User: Which surface of this alphaproteobacterial arsenate reductase does the nanobody cover?

Target: MDNIKIYHNPKCSKSREALKLLNNKGLTIDIVLYMVNRLTYNDLKLILNKLNITPNELIRKNEKKYKELISIKNNPTDDDLINFMIDHPNLIQRPIVEIDGKIVVARPPEKILDLIKSNMSP

Starting nanobody: QVQLQESGGGLVQAGGSLRLSCAASGTTSGIIAMGWYRQAPGKERELVAGIILGDETIYADSVKSRFTISRDNAKNTVYLQMNSLKPEDTAVYYCAAKSVSSLTSYYWGQGTQVTVSS

Co-folded model of the target and the binder:
Amino acid sequence: MDNIKIYHNPKCSKSREALKLLNNKGLTIDIVLYMVNRLTYNDLKLILNKLNITPNELIRKNEKKYKELISIKNNPTDDDLINFMIDHPNLIQRPIVEIDGKIVVARPPEKILDLIKSNMSP
Amino acid sequence: QVQLQESGGGLVQAGGSLRLSCAASGTTSGIIAMGWYRQAPGKERELVAGIILGDETIYADSVKSRFTISRDNAKNTVYLQMNSLKPEDTAVYYCAAKSVSSLTSYYWGQGTQVTVSS
């Protein structure tokens, strides 16, 4: 089982920075290109559960597509937001990084280092 | 399994310097952090300095500017250069390593004594 996973968008500078931080000799990185191979509803539910956040906290609200969708459907439910992210994967905050079952939205990318640092206490 | 071997401890007068070394052996490919912890008698073990992914370094406030951590990747060895030593730096210094396989556990060295006399 891979111990490092990144949900990666190559067009995103923060996503590229995160991958660069993870690039270290001897480490195996499972790179998930979710813009090409769409995440399922169950994939997103699992990600949300591991992150311990709501769909409202995961979805990118500054995107034109998000503003369009909420203008059509006022007060979307959690299920609606998950479906928005399935249909429009650019709405998912990125990158998402998982190390040894610990998961973060690495925005800024330094949150990866913070995850490691926070686990360095005796 | 990862094994850590410290060296370089000893007795030194205040204001002096020591350089600690920690060589890692065994299955080292998954190491994502290495560093130094210290424990004085009657006190909790505390992080002194660490080096993690991206060559990012971490220092306890009490040792900043005086201590420098570095790494020799070819030898799987980390170093702690300790300058301007104070009696308060007296402790057993432990090398520690963390593998990607477990963020919650550490590999520990046996420890090396550093004693700073006034």
């Amino acid at each position: 089982m891979d111990n490092i996973k990144i949900y990666h968008n190559p067009k995103c500078s923060k996503s590229r920075e995160a991958l660069k931080l993870l690039n270290n000799k001897g480490l195996t990185i499972d790179i998930v290109l979710y813009m090409v191979n769409r995440l399922t509803y169950n994939d997103l539910k699992l990600i949300l559960n591991k992150l311990n956040i709501t769909p409202n906290e995961l979805i990118r609200k500054n995107e034109k597509k998000y503003k369009e969708l909420i203008s059509i459907k006022n007060n979307p439910t959690d299920d609606d937001l998950i479906n928005f992210m399935i249909d429009h994967p650019n709405l998912i905050q990125r990158p998402i990084v998982e190390i040894d079952g610990k998961i973060v939205v690495a925005r800024p990318p330094e949150k990866i280092l913070d995850l490691i640092k926070s686990n360095m206490s005796p | 399994q990862v094994q850590l071997q410290e060296s370089g401890g000893g007795l030194v007068q205040a204001g002096g310097s020591l350089r600690l070394s920690c060589a890692a052996s065994g299955t080292t490919s998954g190491i994502i952090a290495m560093g130094w912890y210290r424990q004085a008698p009657g006190k909790e073990r505390e992080l002194v300095a660490g080096i993690i992914l991206g060559d990012e370094t971490i220092y306890a406030d009490s040792v900043k500017s005086r201590f420098t951590i570095s790494r020799d990747n070819a030898k799987n060895t980390v170093y702690l250069q300790m300058n301007s030593l104070k009696p308060e730096d007296t402790a057993v210094y432990y090398c520690a390593a963390k593998s990607v396989s477990s963020l919650t556990s550490y590999y520990w060295g046996q420890g090396t004594q550093v004693t700073v006399s006034s």

Model: It covers a largely hydrophobic patch of helices and strands, including target Leu27, Ile99 and Ile116, plus the tail from Asn119 to Pro122. Nanobody numbering is sequential. All structures and effects on binding here are predicted, with nothing measured.

User: What does the binder mutation Y106D do in CDR3?

Model: The modelled interaction gets stronger, and this mutant becomes the working design. Aspartate gives up tyrosine's hydrogen bonds to the target's tail, while binder Val100 gains a backbone hydrogen bond with target Asp100. The loop may settle better as a result.

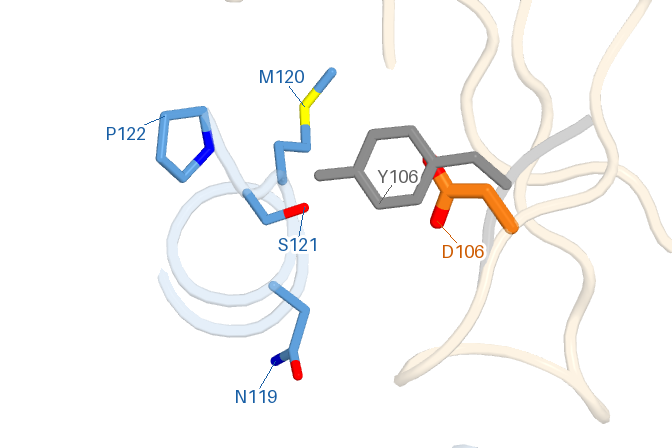
Y106D, with the old side chain gray, the new one orange, and target Asn119 to Pro122 blue. Each close-up shows one of several predicted models, with close polar atoms joined by dashes; the text follows the consensus of the predictions, so the two can differ.

User: What about A33F, S99L and D106F together?

Model: Binding becomes more likely, by the model, and all three are kept. Phe33 in CDR1 meets target Met120, Phe106 lies against Met120 through Pro122, and Leu99 makes no lasting contact. The rings plausibly suit the tail's nonpolar side chains, though no single mutation can take the credit.

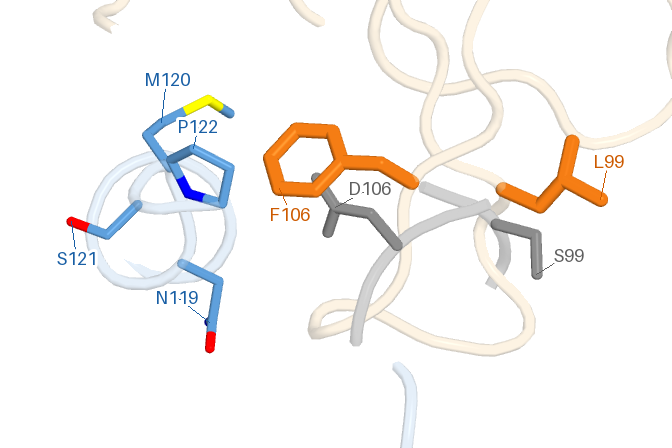
D106F and S99L beside target Asn119 to Pro122.

User: And L103S in CDR3?

Model: The modelled interaction gets much weaker. Leucine rests against target Ile99, Asp100, Lys102 and Asn119, with its backbone hydrogen-bonded to Asp100. Serine only grazes Asp100 and is probably too small and polar to replace it.

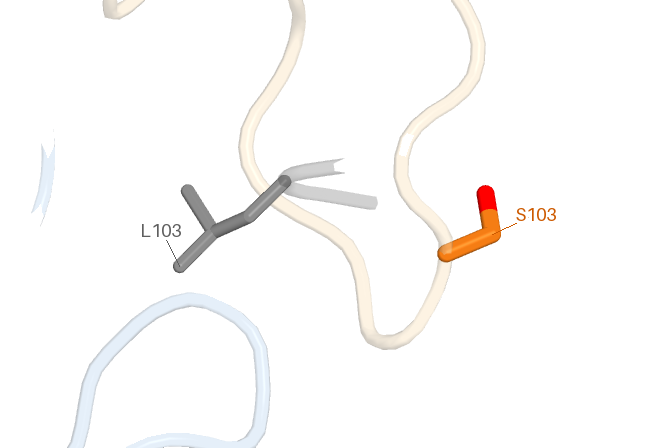
L103S, with the old binder laid onto the new pose.

User: How does L53F in CDR2 fare?

Model: It is about as likely to bind, by the model, so leucine stays. Phenylalanine reaches beyond target Ile116 to Leu21, Leu22, Leu27 and other hydrophobic neighbours. The contacts don't explain why this brings no gain.

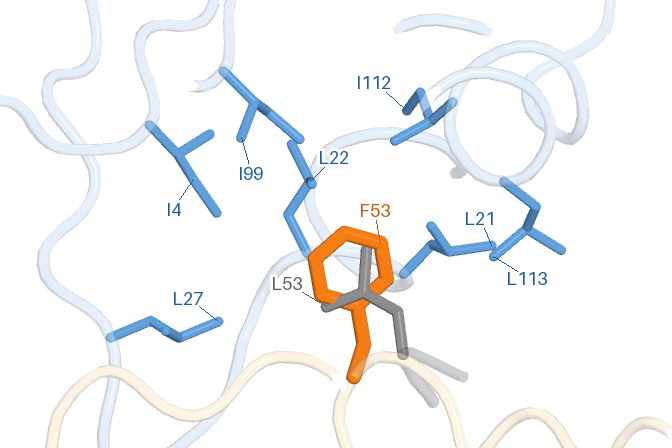
L53F among target Leu21, Leu22, Leu27 and Ile112.

User: What does D55T do in that loop?

Model: It strengthens the modelled interaction and joins the working design. Neither residue holds a steady contact with the target, so the cause is unclear.

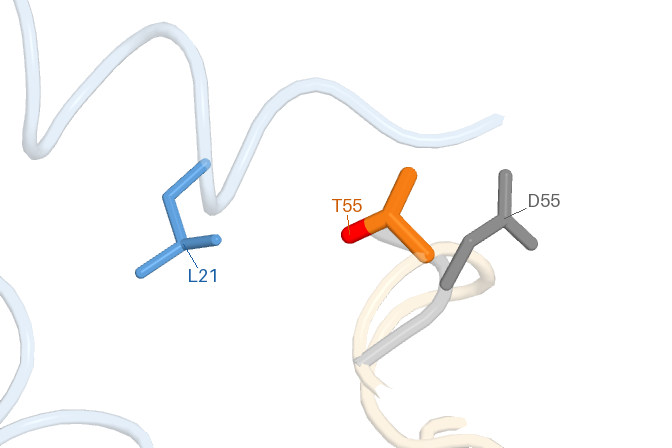
D55T with target Leu21.

User: What if F106Y restores the tyrosine?

Model: Binding is less likely, by the model. Tyrosine keeps the contacts with target Met120 and Pro122 and adds a hydrogen bond to Met120's backbone, but binder Ile52 and Lys98 lose touch with that methionine. Accommodating the hydroxyl may shift the tail.

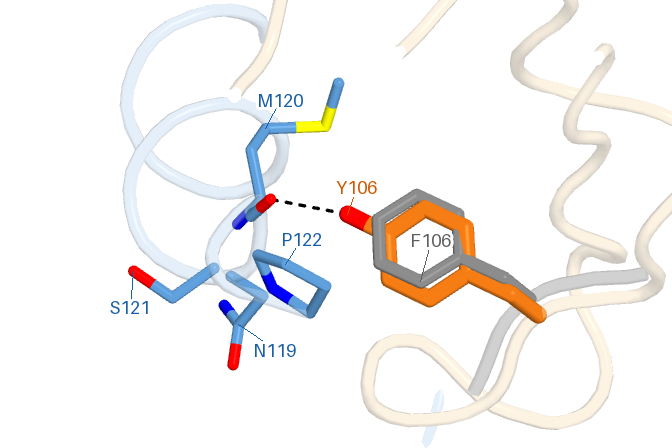
F106Y beside target Asn119 to Pro122.

User: And L53I, E56M and T104S?

Model: Together they weaken the modelled interaction. Ile53 trades target Leu21 for Leu22, Met56 picks up Leu21, and Ser104 stays at the margin. Binder Ile32, Lys98 and Leu103 also lose some of their former packing, but the blame can't be divided among the mutations.

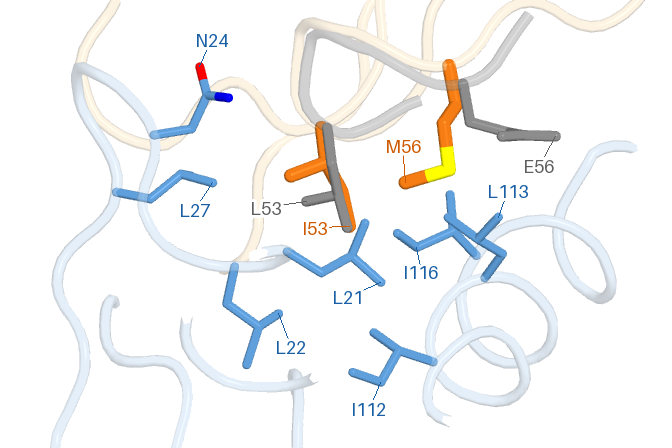
L53I and E56M near target Leu21, Leu22 and Leu113.

User: What happens with L103R?

Model: This mutant is far less likely to bind, by the model. Arginine merely brushes target Asp100, losing leucine's packing and backbone hydrogen bond. Binder Lys98 gains a salt bridge to Asp100, apparently a poor substitute.

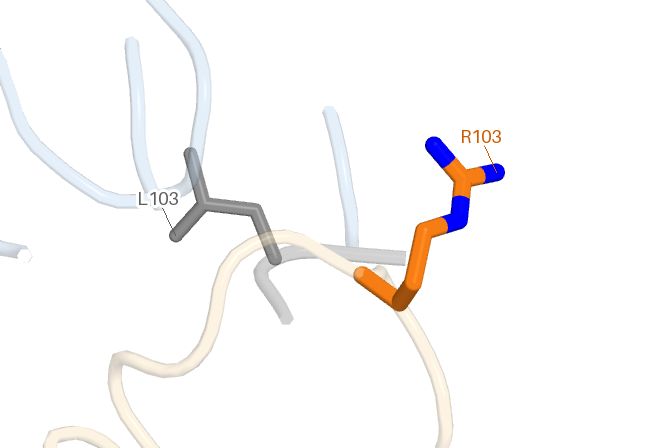
L103R, with the old binder superimposed on the new pose.

User: How about F33W, G54Y and L103N?

Model: The modelled interaction weakens sharply. Trp33 still meets target Met120 and Tyr54 leans on target Asn24, but Asn103 has no stable contact. Losing leucine is the likely cause, given the single mutants there, although the other changes may contribute.

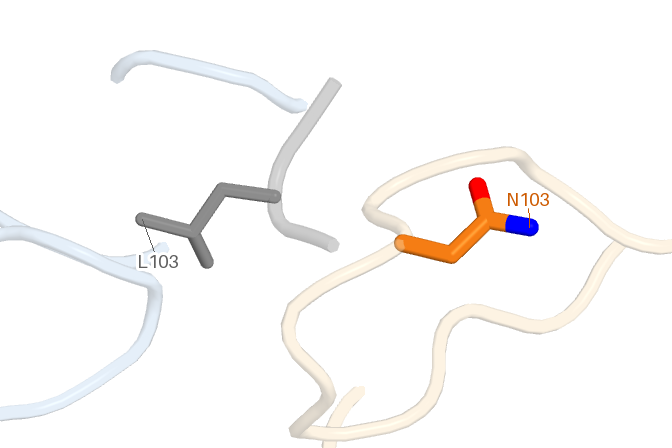
L103N, with the old binder overlaid on the new pose.

User: What about V100S in CDR3?

Model: The modelled interaction is essentially unchanged, and valine stays. Serine keeps target Ile4 but lets go of Asn3 and Leu27, suggesting that those contacts are dispensable.

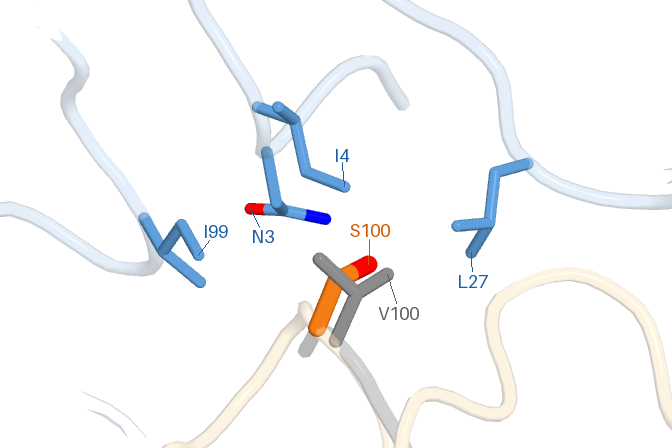
V100S near target Asn3, Ile4, Leu27 and Ile99.

User: And V100I?

Model: By the model, it is less likely to bind. Isoleucine loses target Asn3 while adding Asp2 and Ile99. The extra bulk may fit poorly despite its wider reach.

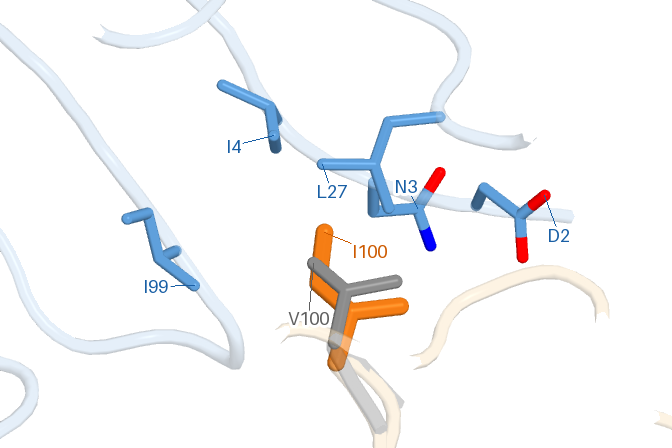
V100I near target Asp2, Ile4, Leu27 and Ile99.

User: What do G30L, V100F and S101R do?

Model: They make the modelled interaction much weaker. Phe100 adds target Asp2 and Arg101 only skims target Asp100, while the backbone hydrogen bonds from binder positions 30 and 53 to target Gly26 and Asn24 vanish. Larger side chains may displace the loops, but their separate effects are unknown.

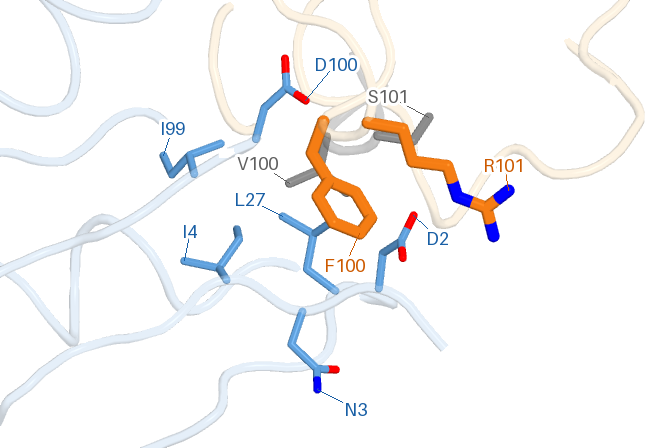
V100F and S101R near target Asp2, Ile4, Leu27 and Asp100.

User: How does F106V fare?

Model: Binding becomes far less likely, by the model. Valine touches target Met120 but misses Pro122, and binder Ile52 loses Met120. In this working design, a ring seems useful for spanning the tail.

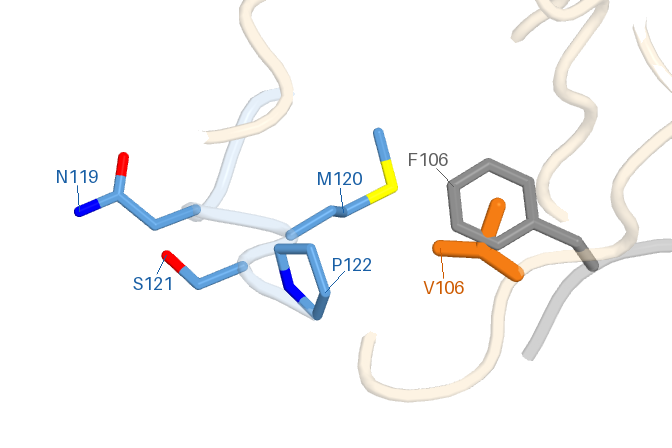
F106V beside target Asn119 to Pro122.

User: And E56Y in CDR2?

Model: The modelled interaction holds about level, so glutamate remains. Tyrosine keeps target Leu113 and adds Leu21, with no evident benefit from the larger nonpolar surface.

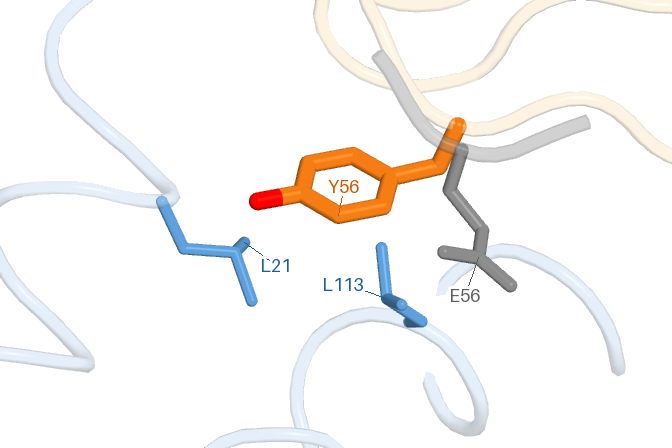
E56Y with target Leu21 and Leu113.

User: What does V100T do?

Model: The mutant is about equally likely to bind, by the model, and isn't kept. Threonine retains target Ile4, swaps Asn3 and Leu27 for Ile99, and hydrogen-bonds to Asp2's backbone. It is close to valine in size, which seems to matter more here than polarity.

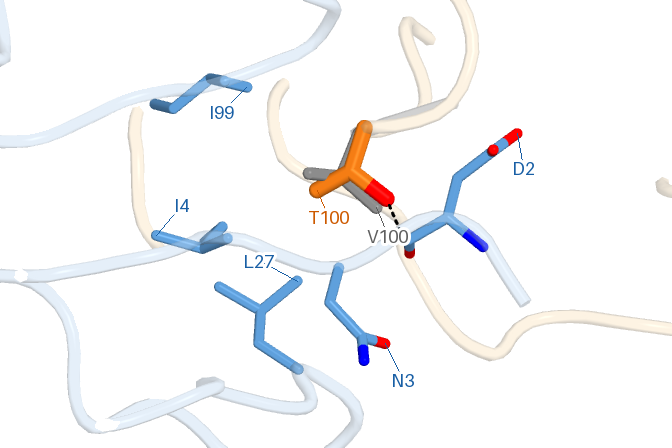
V100T near target Asp2, Ile4 and Ile99.

User: What about I31M, K98H and L103W?

Model: The modelled interaction gets far weaker. Met31, like isoleucine, hardly reaches target Leu27. His98 loses lysine's hydrogen bond to the backbone of target Asn119, and Trp103 keeps none of leucine's contacts. Either loss could matter.

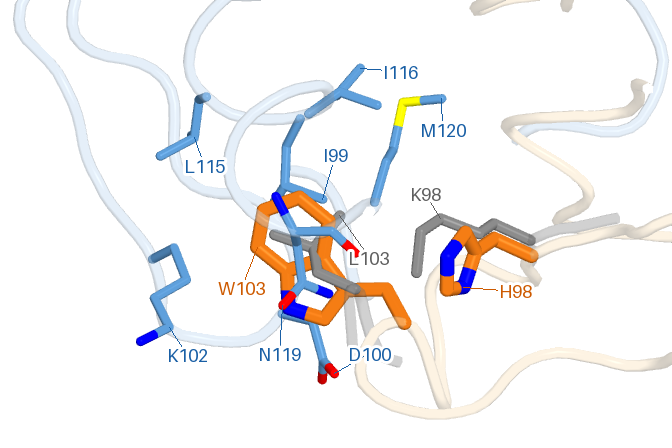
L103W and K98H near target Ile99, Asp100, Asn119 and Met120.

User: How does L53F behave now that Thr55 is present?

Model: Again the modelled interaction is about the same, and leucine stays. The ring touches more of the hydrophobic patch and the backbone hydrogen bond to target Asn24 persists, so broader contact alone is no guarantee of improvement.

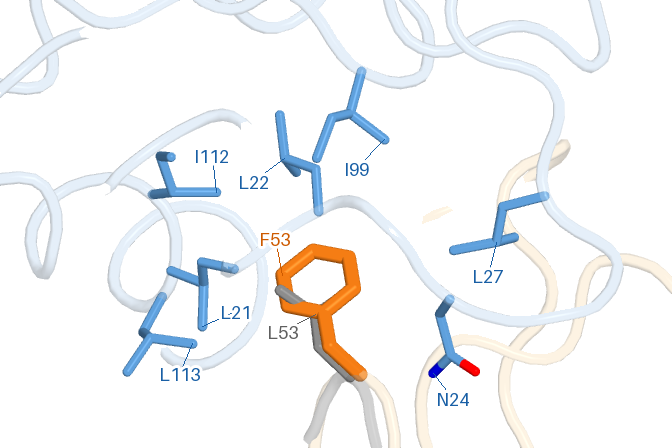
L53F among target Leu21, Asn24, Leu27 and Ile112.

User: And I52W, next door?

Model: It is much less likely to bind, by the model. Tryptophan keeps target Ile116, Lys117 and Met120 but loses Leu113, and binder Lys98 comes away from Met120. The indole is probably too bulky to sit snugly against this helix.

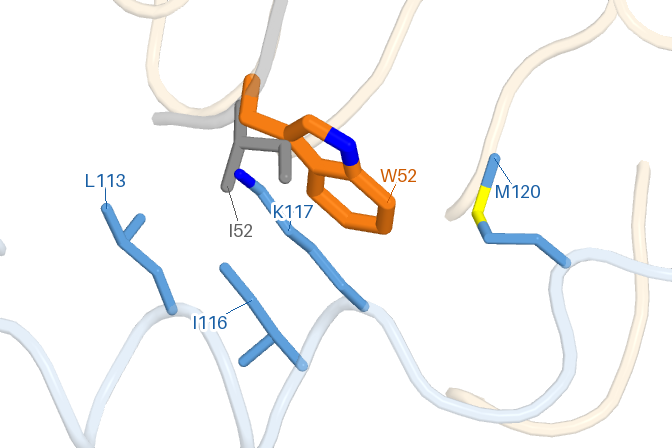
I52W against target Leu113, Ile116, Lys117 and Met120.

User: Which design comes out best overall?

Model: The working design carrying A33F, D55T, S99L and Y106F does. By the model, it is far more likely to bind than the start, and its interface is predicted with confidence.

Its sequence: QVQLQESGGGLVQAGGSLRLSCAASGTTSGIIFMGWYRQAPGKERELVAGIILGTETIYADSVKSRFTISRDNAKNTVYLQMNSLKPEDTAVYYCAAKLVSSLTSFYWGQGTQVTVSS

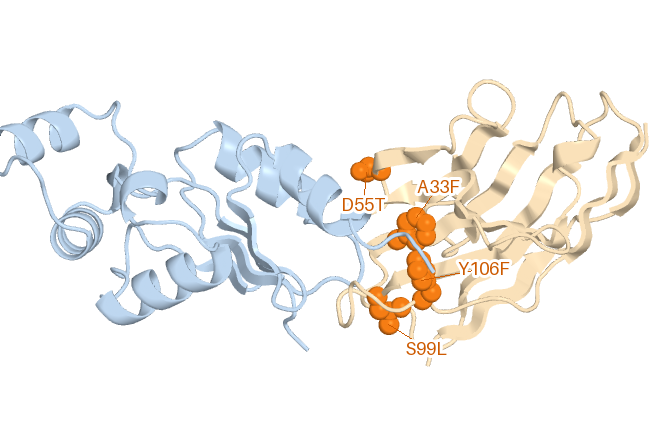
The whole complex, target pale blue and binder pale orange, with the side chains from A33F, D55T, S99L and Y106F as orange spheres.

User: What does this target want from a binder?

Model: The predictions favor well-fitted hydrophobic side chains at three binder positions: Leu103 against target Ile99, Asp100 and Lys102; Ile52 against the helix bearing Leu113 and Ile116; and Phe106 across Met120 and Pro122. Binder Phe33, Tyr37 and Lys98 also hold the tail, and Gly30 pairs with target Gly26, though none is tested alone.

They also favor threonine over aspartate at binder position 55 and a small side chain, polar or not, at 100. Positions 53 and 56 accept an aromatic ring without gain. They argue against serine or arginine at 103, tryptophan at 52, tyrosine or valine in place of Phe106, and going larger than valine at 100.